Substitutions in an antibody Fv against an Hpt domain-containing protein

The target was an Hpt domain-containing protein from Fundidesulfovibrio: MDINRVPQALRPLLPEFVASGRETLARVREAVAAGEWEAARKAAHALKGSCQLFQLRELGEAARLAEEALLRGEGAREELREFEELLEAVASGK

The starting antibody Fv, numbered sequentially along each chain, was: VH: EVKLQESGAELVKPGASVKLSCKASGYTFTNYPIDWVKQRPGQGLEWIGNIFPAAGYANYNEKFKNKATLTVDTSSSTAYMQLSSLTSDDSAVYYCARLDATDLFSGDYAPAFWGQGTSVTVSS VL: DIVMTQSQKFMSTSVGDRVSITCKASQNIGTDLSWYQQKPGKSPKPLIYWATDRDTGVPDRFTGSRSGTDFTLTISNVQSEDLADYFCEQSDDYTLTFGAGTKLELK

The two are predicted to dock like this:
């Protein structure tokens, strides 16, 4: 993932973006564990949210794939892991 | 409650510029982008761009990059759009709008709170 | 840009009828599709977000559905106050794009 694609004016907002992403990811995983699939899908949709605006295309695609897996009644474990790895790369500046 | 109050109707001459305003209330202005949308009679809606008030960062539809300039005044919670080099094609109603997201960073880009619209008429 | 196509410019109906307004995306947009109602002289009013979810205060007779890139707004038991323009809009890409609209008229 190329963090240099994030517009310079938006880079100061990345810590809040990462914090929101972590919180939302936790909500998706909790809903999946509880078997609450509609809540899981809606939370996964929210993960995709501002990724395009921050030009974090790989992160946004991982979120879309997770939502689509949840719409099919799948657990999305691999898609959520990929999202988390990309989100943590943003947090570390890599 | 979220409220977007737009400036009044404008009658302007071709070649002039106009600056429209959108005053926001009922929420923390710097937490959400403000979108601008054009609607000509009998034609659909066109997204012009948005602006992030905290950063002063604007994104533009390529069609409008040389027509519109988006700015904000955070002290008055007001977004502005300047339209330059006006022609008859610029005659339209212009809306400002804000997302219906609970969190900008997890959000939905779709505008949910709309101003009442500002009519711009370009005539000689 | 993602093109949103509403092939019908207007539809005629009667009170109590069921109507379906269609919108097709030029590429996969997932569930990032919204429907708006607009009455003459008014700003757009959100009806449906995320392809299927009703916005607050929207009556149950409005339903959204998706099949691939084909999206449908269905109004069951049409009421006289439903006379309006209806637009779809995609938010998958930050260059938001709208359908040209479908005007619902009463016979």
């Amino acid at each position: 993932m190329d963090i240099n694609r994030v517009p310079q004016a938006l880079r100061p907002l990345l810590p809040e973006f990462v914090a929101s992403g972590r919180e939302t990811l936790a909500r998706v995983r909790e809903a999946v564990a509880a078997g609450e699939w509609e809540a899981a899908r809606k939370a996964a949709h929210a993960l995709k949210g501002s990724c395009q605006l921050f030009q974090l295309r790989e992160l946004g695609e991982a979120a879309r794939l997770a939502e689509e897996a949840l719409l099919r009644g799948e657990g999305a474990r691999e898609e959520l892991r990929e999202f988390e790895e990309l989100l943590e790369a943003v947090a570390s500046g890599k | 409650e979220v409220k977007l109050q737009e400036s009044g109707a404008e009658l302007v001459k071709p070649g002039a510029s106009v600056k429209l305003s959108c005053k926001a209330s009922g929420y923390t202005f710097t937490n959400y982008p403000i979108d601008w949308v054009k609607q000509r009679p009998g034609q659909g809606l066109e997204w012009i761009g948005n602006i992030f008030p905290a950063a002063g960062y604007a994104n533009y539809n390529e069609k409008f990059k040389n027509k519109a300039t988006l700015t904000v005044d955070t002290s008055s919670s007001t977004a502005y759009m300047q339209l330059s080099s006006l022609t008859s094609d610029d005659s339209a109603v212009y809306y400002c709008a804000r997302l219906d997201a609970t969190d900008l960073f997890s959000g939905d880009y779709a505008p949910a709170f709309w101003g009442q619209g500002t009519s711009v008429t370009v005539s000689s | 840009d993602i093109v949103m196509t509403q092939s019908q410019k207007f539809m005629s109906t009667s009170v109590g009828d069921r109507v379906s307004i269609t919108c097709k995306a030029s590429q996969n947009i997932g569930t990032d599709l919204s429907w708006y109602q607009q009455k003459p002289g008014k700003s757009p009013k959100p009806l449906i977000y995320w392809a299927t979810d009703r916005d607050t205060g929207v009556p149950d007779r409005f339903t959204g559905s998706r099949s691939g890139t084909d999206f449908t707004l269905t109004i069951s038991n049409v009421q006289s106050e439903d006379l309006a323009d209806y637009f779809c809009e995609q938010s998958d890409d930050y260059t938001l794009t709208f359908g040209a609209g479908t005007k619902l008229e009463l016979k």

All structures and binding outcomes described here were computed by a model, not measured.

Candidate 1 carried histidine in place of heavy-chain Tyr57 and tyrosine in place of heavy-chain Leu104. It was a poorer predicted binder than the starting sequence, which remained the parent sequence. Tyr57, in CDR-H2, had rested against target Pro7, Ala9 and Leu10, while Leu104, in CDR-H3, had grazed target Ser50. The candidate could not be placed reliably, so its contacts were unknown. Histidine, being smaller and more polar, may have suited the nonpolar patch less well.

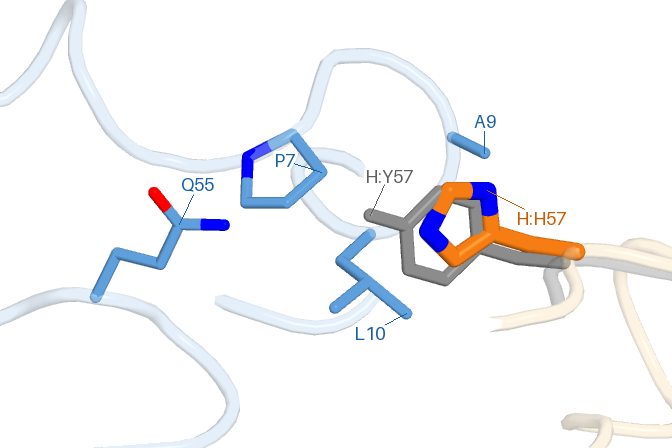
Histidine in place of heavy-chain Tyr57, laid onto the earlier pose near target Pro7, Ala9 and Leu10, with the old side chain gray, the new one orange and target residues blue. Dashes in these pictures mark polar contacts in a single prediction; the discussion ignores those that don't recur across predictions.

Candidate 2 had aspartate in place of heavy-chain Asn59 and phenylalanine in place of heavy-chain Leu104. Predicted binding was essentially unchanged, and neither was kept. Position 59 lost its faint touch on target Leu53, whereas Phe104 reached target Leu53 and Phe54, and light-chain Tyr94 met target Gln55. The added hydrophobic contact brought no net benefit in this pairing.

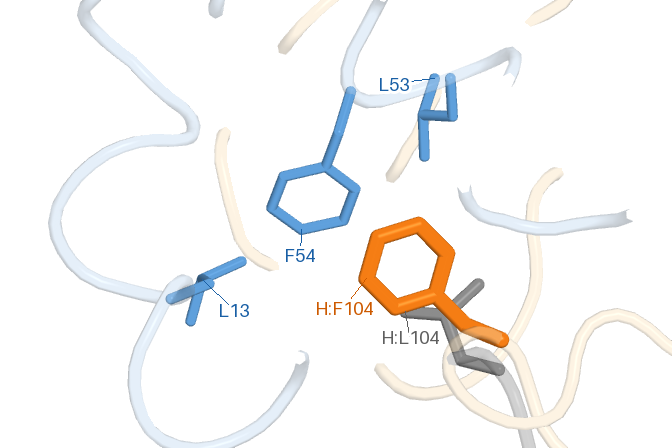
Phenylalanine in place of heavy-chain Leu104, with target Leu13, Leu53 and Phe54.

Candidate 3 combined phenylalanine in place of heavy-chain Tyr109 with leucine in place of light-chain Asp32. The result was a large predicted loss, and both were discarded. Tyr109 had lain against target Gly49, Ser50 and Leu53. Asp32, in CDR-L1, had formed a hydrogen bond to target His45 and a salt bridge with target Lys48. No dependable pose emerged. Leucine can make neither polar interaction, a plausible cause, although the missing tyrosine hydroxyl may also have mattered.

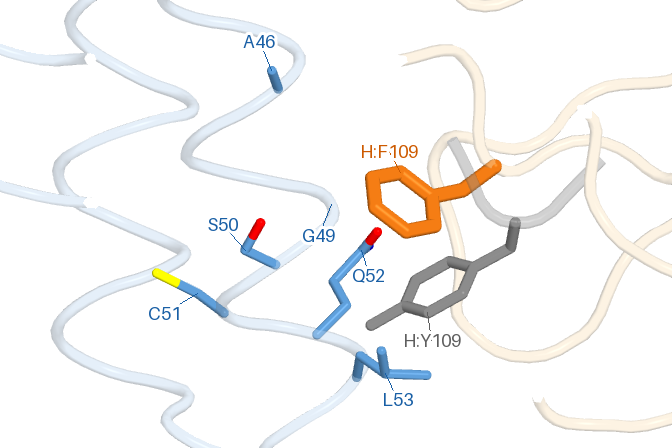
Phenylalanine in place of heavy-chain Tyr109, with target Gly49, Ser50 and Leu53.

Candidate 4 introduced asparagine in place of heavy-chain Asp103 and valine in place of light-chain Trp50. The pair was predicted to improve binding and became the parent sequence. Position 103 gave up its hydrogen bond to target Ser20. Trp50, in CDR-L2, had covered target Lys42 and His45 and hydrogen-bonded to the latter; valine kept only the packing against His45, which light-chain Asp32 now shared. These mostly lost contacts did not explain the gain.

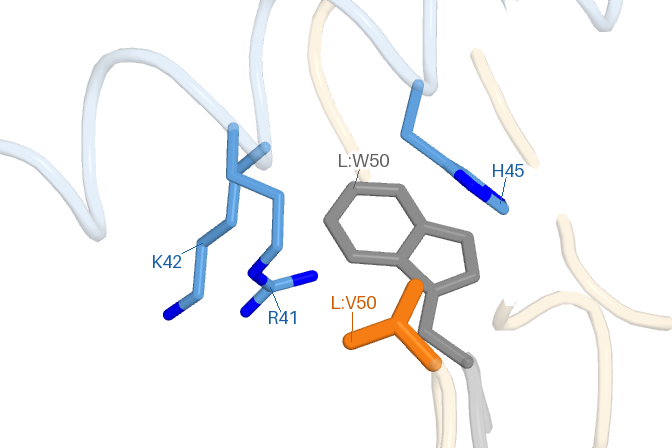
Valine in place of light-chain Trp50, with target Arg41, Lys42 and His45.

Candidate 5 had histidine in place of heavy-chain Asn59 and isoleucine in place of heavy-chain Leu104. A better predicted binder, it became the parent sequence. His59 found no lasting partner. Leu104 had by now lain against target Leu53, with a backbone hydrogen bond to target Ser50; Ile104 instead rested on target Ser50 and Phe54, its backbone bonding to target Ser20. Light-chain Arg66 gained a salt bridge with target Glu68, while light-chain Asp53 lost one with target Lys42. The branched side chain may have reseated the loop, though neither substitution was tested alone.

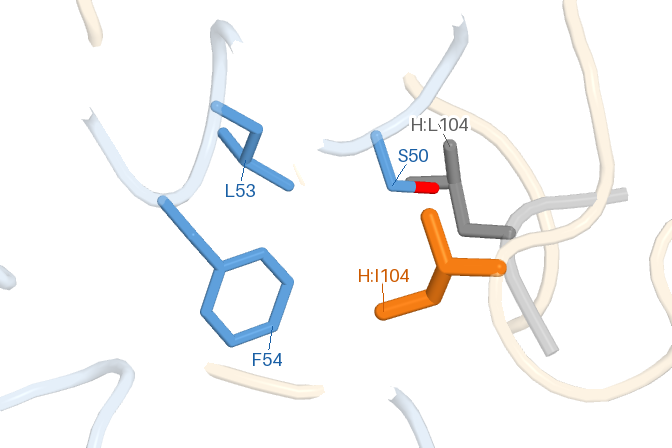
Isoleucine in place of heavy-chain Leu104, with target Ser50, Leu53 and Phe54.

Candidate 6 carried valine in place of heavy-chain Tyr57 and tyrosine in place of light-chain Thr31. It was a far poorer predicted binder, so the parent sequence stood. Valine only brushed target Ala9, where the ring had covered target Pro7 and Leu10. Tyr31 leaned on target Leu71 but lacked threonine's hydrogen bonds to target His45 and Glu67. Both chains thus lost well-matched contacts, and either loss could have been responsible.

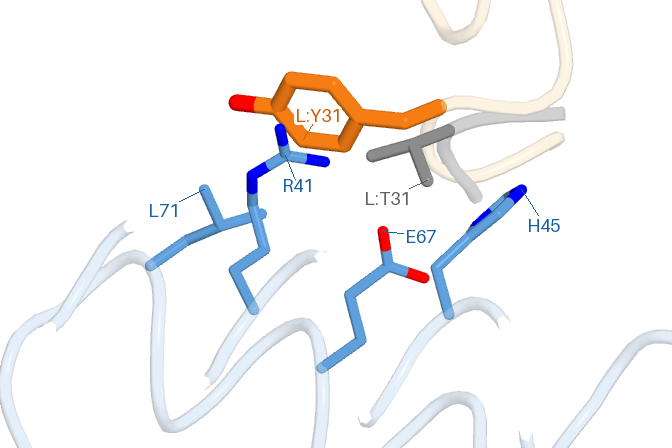
Tyrosine in place of light-chain Thr31, with target His45, Glu67 and Leu71.

Candidate 7 paired tyrosine in place of heavy-chain Gly107 with glutamine in place of light-chain Asp32. This was predicted to impair binding and was not kept. Tyr107 touched target Gly49, but glycine's backbone hydrogen bond to target Ser20 disappeared. Gln32 hydrogen-bonded to target His45 and Glu67 yet, being neutral, could not keep the salt bridge with target Lys48. As with leucine earlier, the missing charge was a possible cause.

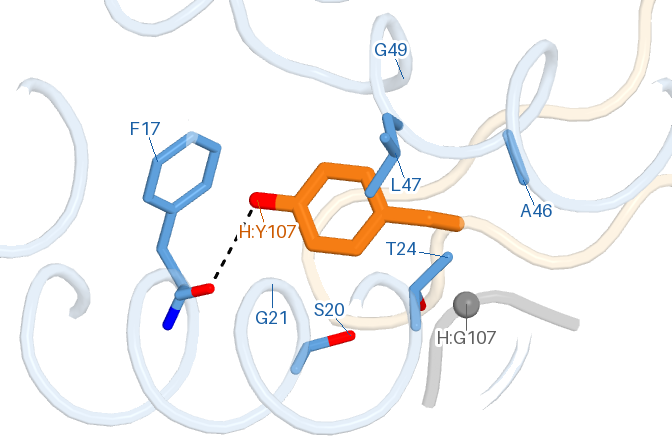
Tyrosine in place of heavy-chain Gly107, with target Ser20, Ala46 and Gly49.

Candidate 8 had only tryptophan in place of light-chain Tyr94, in CDR-L3. Predicted binding stayed about level, and tyrosine was retained. Both rings lay against target Gln52 and Gln55, with tryptophan exchanging target Arg57 for Leu53. Light-chain Thr31 lost its hydrogen bond to target His45. The site apparently had room for a larger ring without rewarding it.

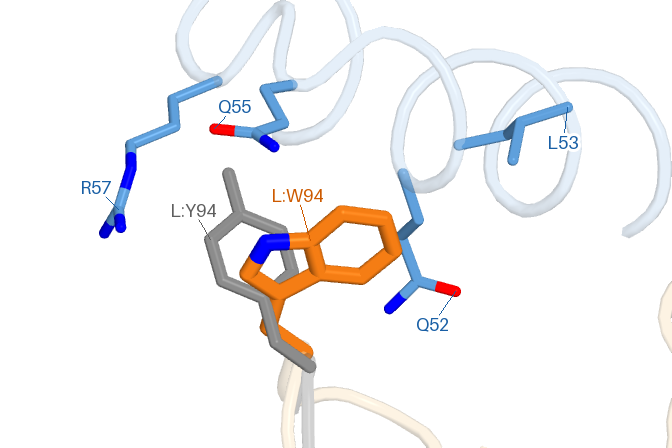
Tryptophan in place of light-chain Tyr94, with target Gln52, Leu53, Gln55 and Arg57.

Candidate 9 brought aspartate in place of light-chain Gly30 and tryptophan back in place of light-chain Val50. A predicted loss followed, leaving the parent sequence unchanged. Glycine had skimmed target Arg64 and Glu68; aspartate formed a salt bridge with target Lys48 but sat near the like-charged Glu68. Trp50 recovered its former contacts with target Lys42 and His45, while heavy-chain Ile104 left target Ser50 and Phe54. Repulsion or a bulk-driven shift may have outweighed the new bonds.

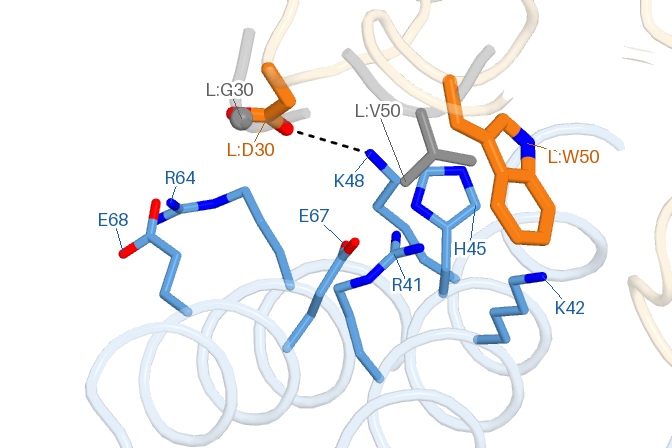
Tryptophan in place of light-chain Val50 and aspartate in place of light-chain Gly30, with target Lys42, His45, Lys48, Arg64 and Glu68.

Candidate 10 had glutamine in place of heavy-chain Gly107 and arginine in place of light-chain Tyr49, a framework residue. It was a poorer predicted binder and was set aside. Arg49 lost tyrosine's marginal contact with target Lys42. Gln107 hardly reached target Gly49, and the backbone bond to target Ser20 vanished again. Both replacements of Gly107 also loosened heavy-chain Ile104, suggesting that the loop relied on glycine's small size or flexibility.

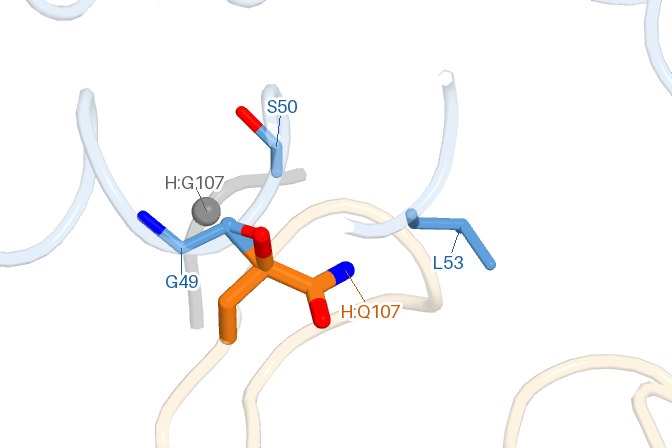
Glutamine in place of heavy-chain Gly107, with the old binder laid onto the new pose near target Gly49, Ser50 and Leu53.

Candidate 11 had only isoleucine in place of light-chain Asp93. It gave a predicted gain and became the parent sequence. Either residue merely grazed target Gln52. Elsewhere, heavy-chain His59 settled against target Leu53, and light-chain Tyr94 left target Gln55. The gain belonged to this substitution, but its direct contacts offered no explanation; an effect on CDR-L3 shape was possible.

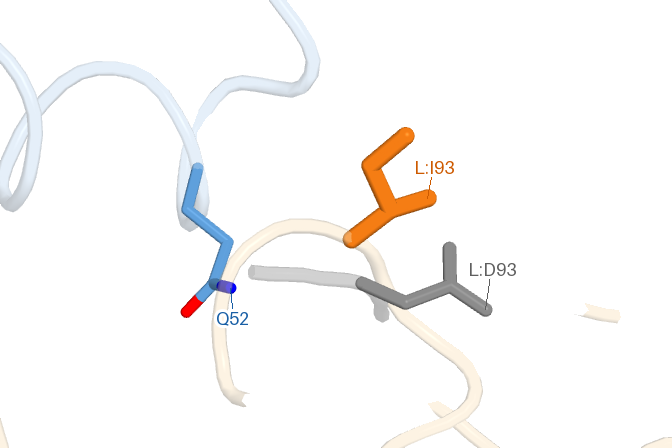
Isoleucine in place of light-chain Asp93, with target Gln52.

Candidate 12 combined tryptophan in place of heavy-chain Phe105 with valine in place of light-chain Tyr94. The pair was predicted to impair binding and was dropped. Val94 still touched target Gln52, but the ring at 105 moved from target Leu13 and Glu16 to Phe17 and Phe54. Heavy-chain Thr102, Ile104 and Gly107 lost contacts with target Gly49, Phe54 and Ser20, respectively, so the bulkier ring may have displaced CDR-H3.

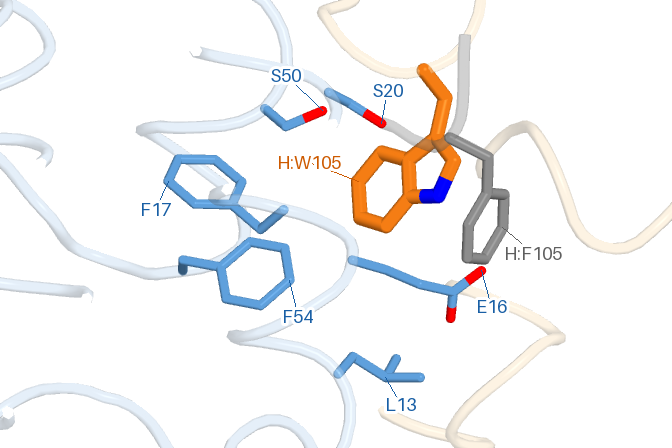
Tryptophan in place of heavy-chain Phe105, with target Leu13, Glu16, Phe17 and Phe54.

Candidate 13 carried valine in place of heavy-chain Phe52 and tyrosine in place of heavy-chain Phe105. It was a better predicted binder, and both entered the parent sequence. Val52 kept target Leu53 and traded Leu13 for Leu10, while heavy-chain Ala54 took up target Leu13. Tyr105 held target Leu13 and Glu16 and added Phe17. The backbone bond of heavy-chain Ile104 returned from target Ser20 to Ser50. The two loops may have shared this largely hydrophobic surface more comfortably.

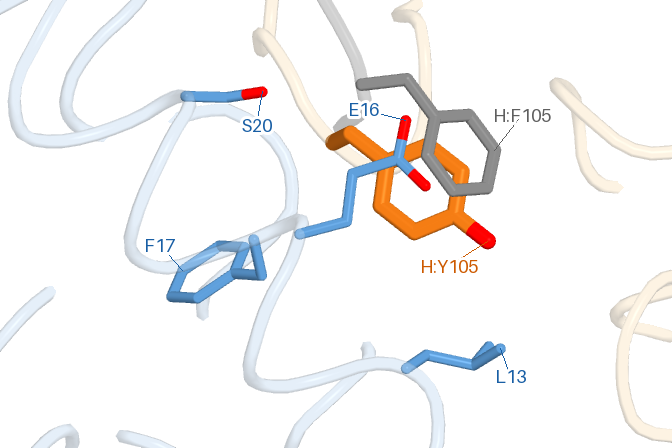
Tyrosine in place of heavy-chain Phe105, with target Leu13, Glu16 and Phe17.

Candidate 14 had phenylalanine in place of heavy-chain Tyr57 and serine in place of light-chain Val50. There was little predicted change, and neither was adopted. Phe57 covered target Pro7, Ala9 and Leu10 as tyrosine had, suggesting that the ring mattered more than its hydroxyl. Ser50 replaced valine's nonpolar contact with target His45 by a hydrogen bond, so either small side chain seemed acceptable.

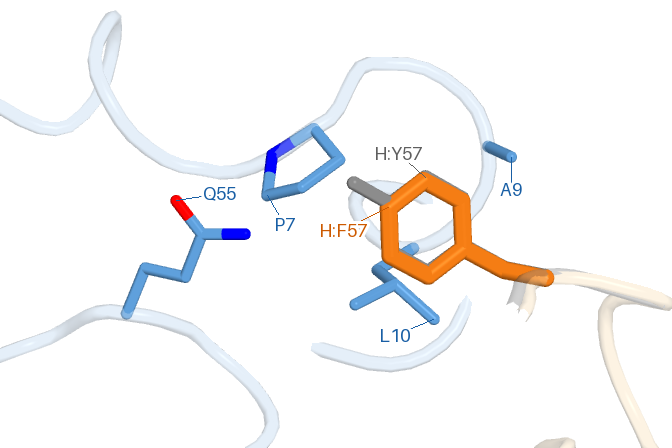
Phenylalanine in place of heavy-chain Tyr57, with target Pro7, Ala9 and Leu10.

Candidate 15 paired alanine in place of light-chain Ile93 with phenylalanine in place of light-chain Tyr94. It brought a predicted loss, and the parent sequence was retained. Position 93 still only skimmed target Gln52, while position 94 lost its close fit and backbone hydrogen bond to that residue. Because this bond did not use the hydroxyl, a shift in the loop, from either substitution, seemed plausible.

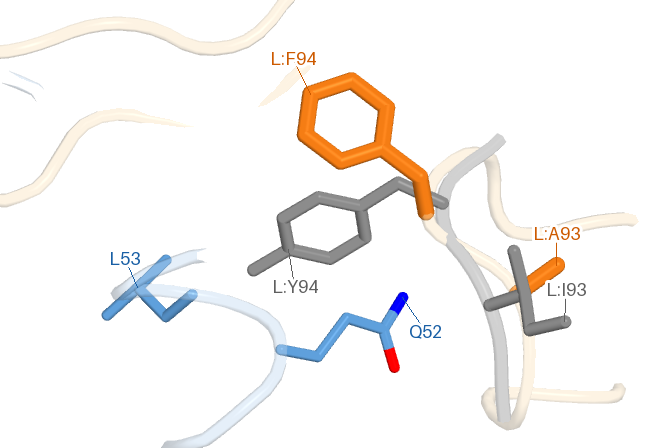
Phenylalanine in place of light-chain Tyr94 and alanine in place of light-chain Ile93, with target Gln52 and Leu53.

The best design was candidate 13, a far better predicted binder than the start, with a confidently modelled interface. It carried heavy-chain Val52, His59, Asn103, Ile104 and Tyr105, and light-chain Val50 and Ile93.

Its sequence was: VH: EVKLQESGAELVKPGASVKLSCKASGYTFTNYPIDWVKQRPGQGLEWIGNIVPAAGYAHYNEKFKNKATLTVDTSSSTAYMQLSSLTSDDSAVYYCARLDATNIYSGDYAPAFWGQGTSVTVSS VL: DIVMTQSQKFMSTSVGDRVSITCKASQNIGTDLSWYQQKPGKSPKPLIYVATDRDTGVPDRFTGSRSGTDFTLTISNVQSEDLADYFCEQSDIYTLTFGAGTKLELK

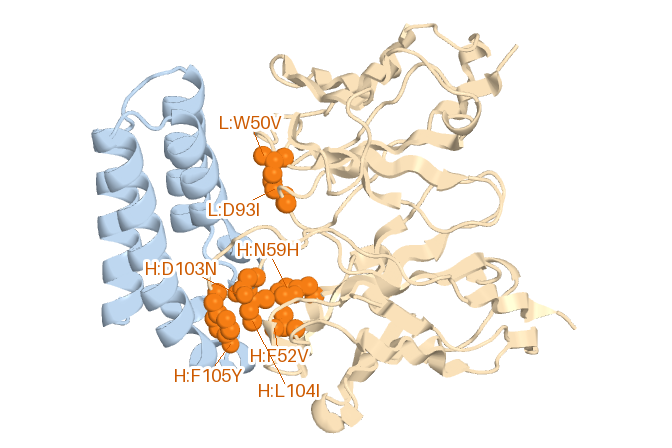
The final complex, with the target pale blue, the binder pale orange and side chains that differ from the start as orange spheres.

For the target's nonpolar surface, the predictions favored a tyrosine or phenylalanine at heavy-chain 57 over target Pro7, Ala9 and Leu10, branched hydrophobic residues at heavy-chain 52 and 104 against target Leu53, and tyrosine at heavy-chain 105 against target Leu13, Glu16 and Phe17. For its polar surface, they favored light-chain Thr31 bonding to target His45 and Glu67, light-chain Asp32 pairing with target Lys48, and a small residue at light-chain 50 beside target His45. Near target Gln52, they favored light-chain Ile93 and tyrosine or tryptophan at light-chain 94. Salt bridges from light-chain Asp92 to target Lys48 and Arg64, light-chain Asp53 to target Arg41, and heavy-chain Asp108 to target Arg27 also supported the final model, but were never varied.

The predictions weighed against neutralizing light-chain Asp32, replacing heavy-chain Gly107, shrinking heavy-chain 57 to histidine or valine, adding an acid near target Glu68, and placing tryptophan at heavy-chain 105 or light-chain 50. Each of these came paired with another substitution, so the individual preferences remained inferences.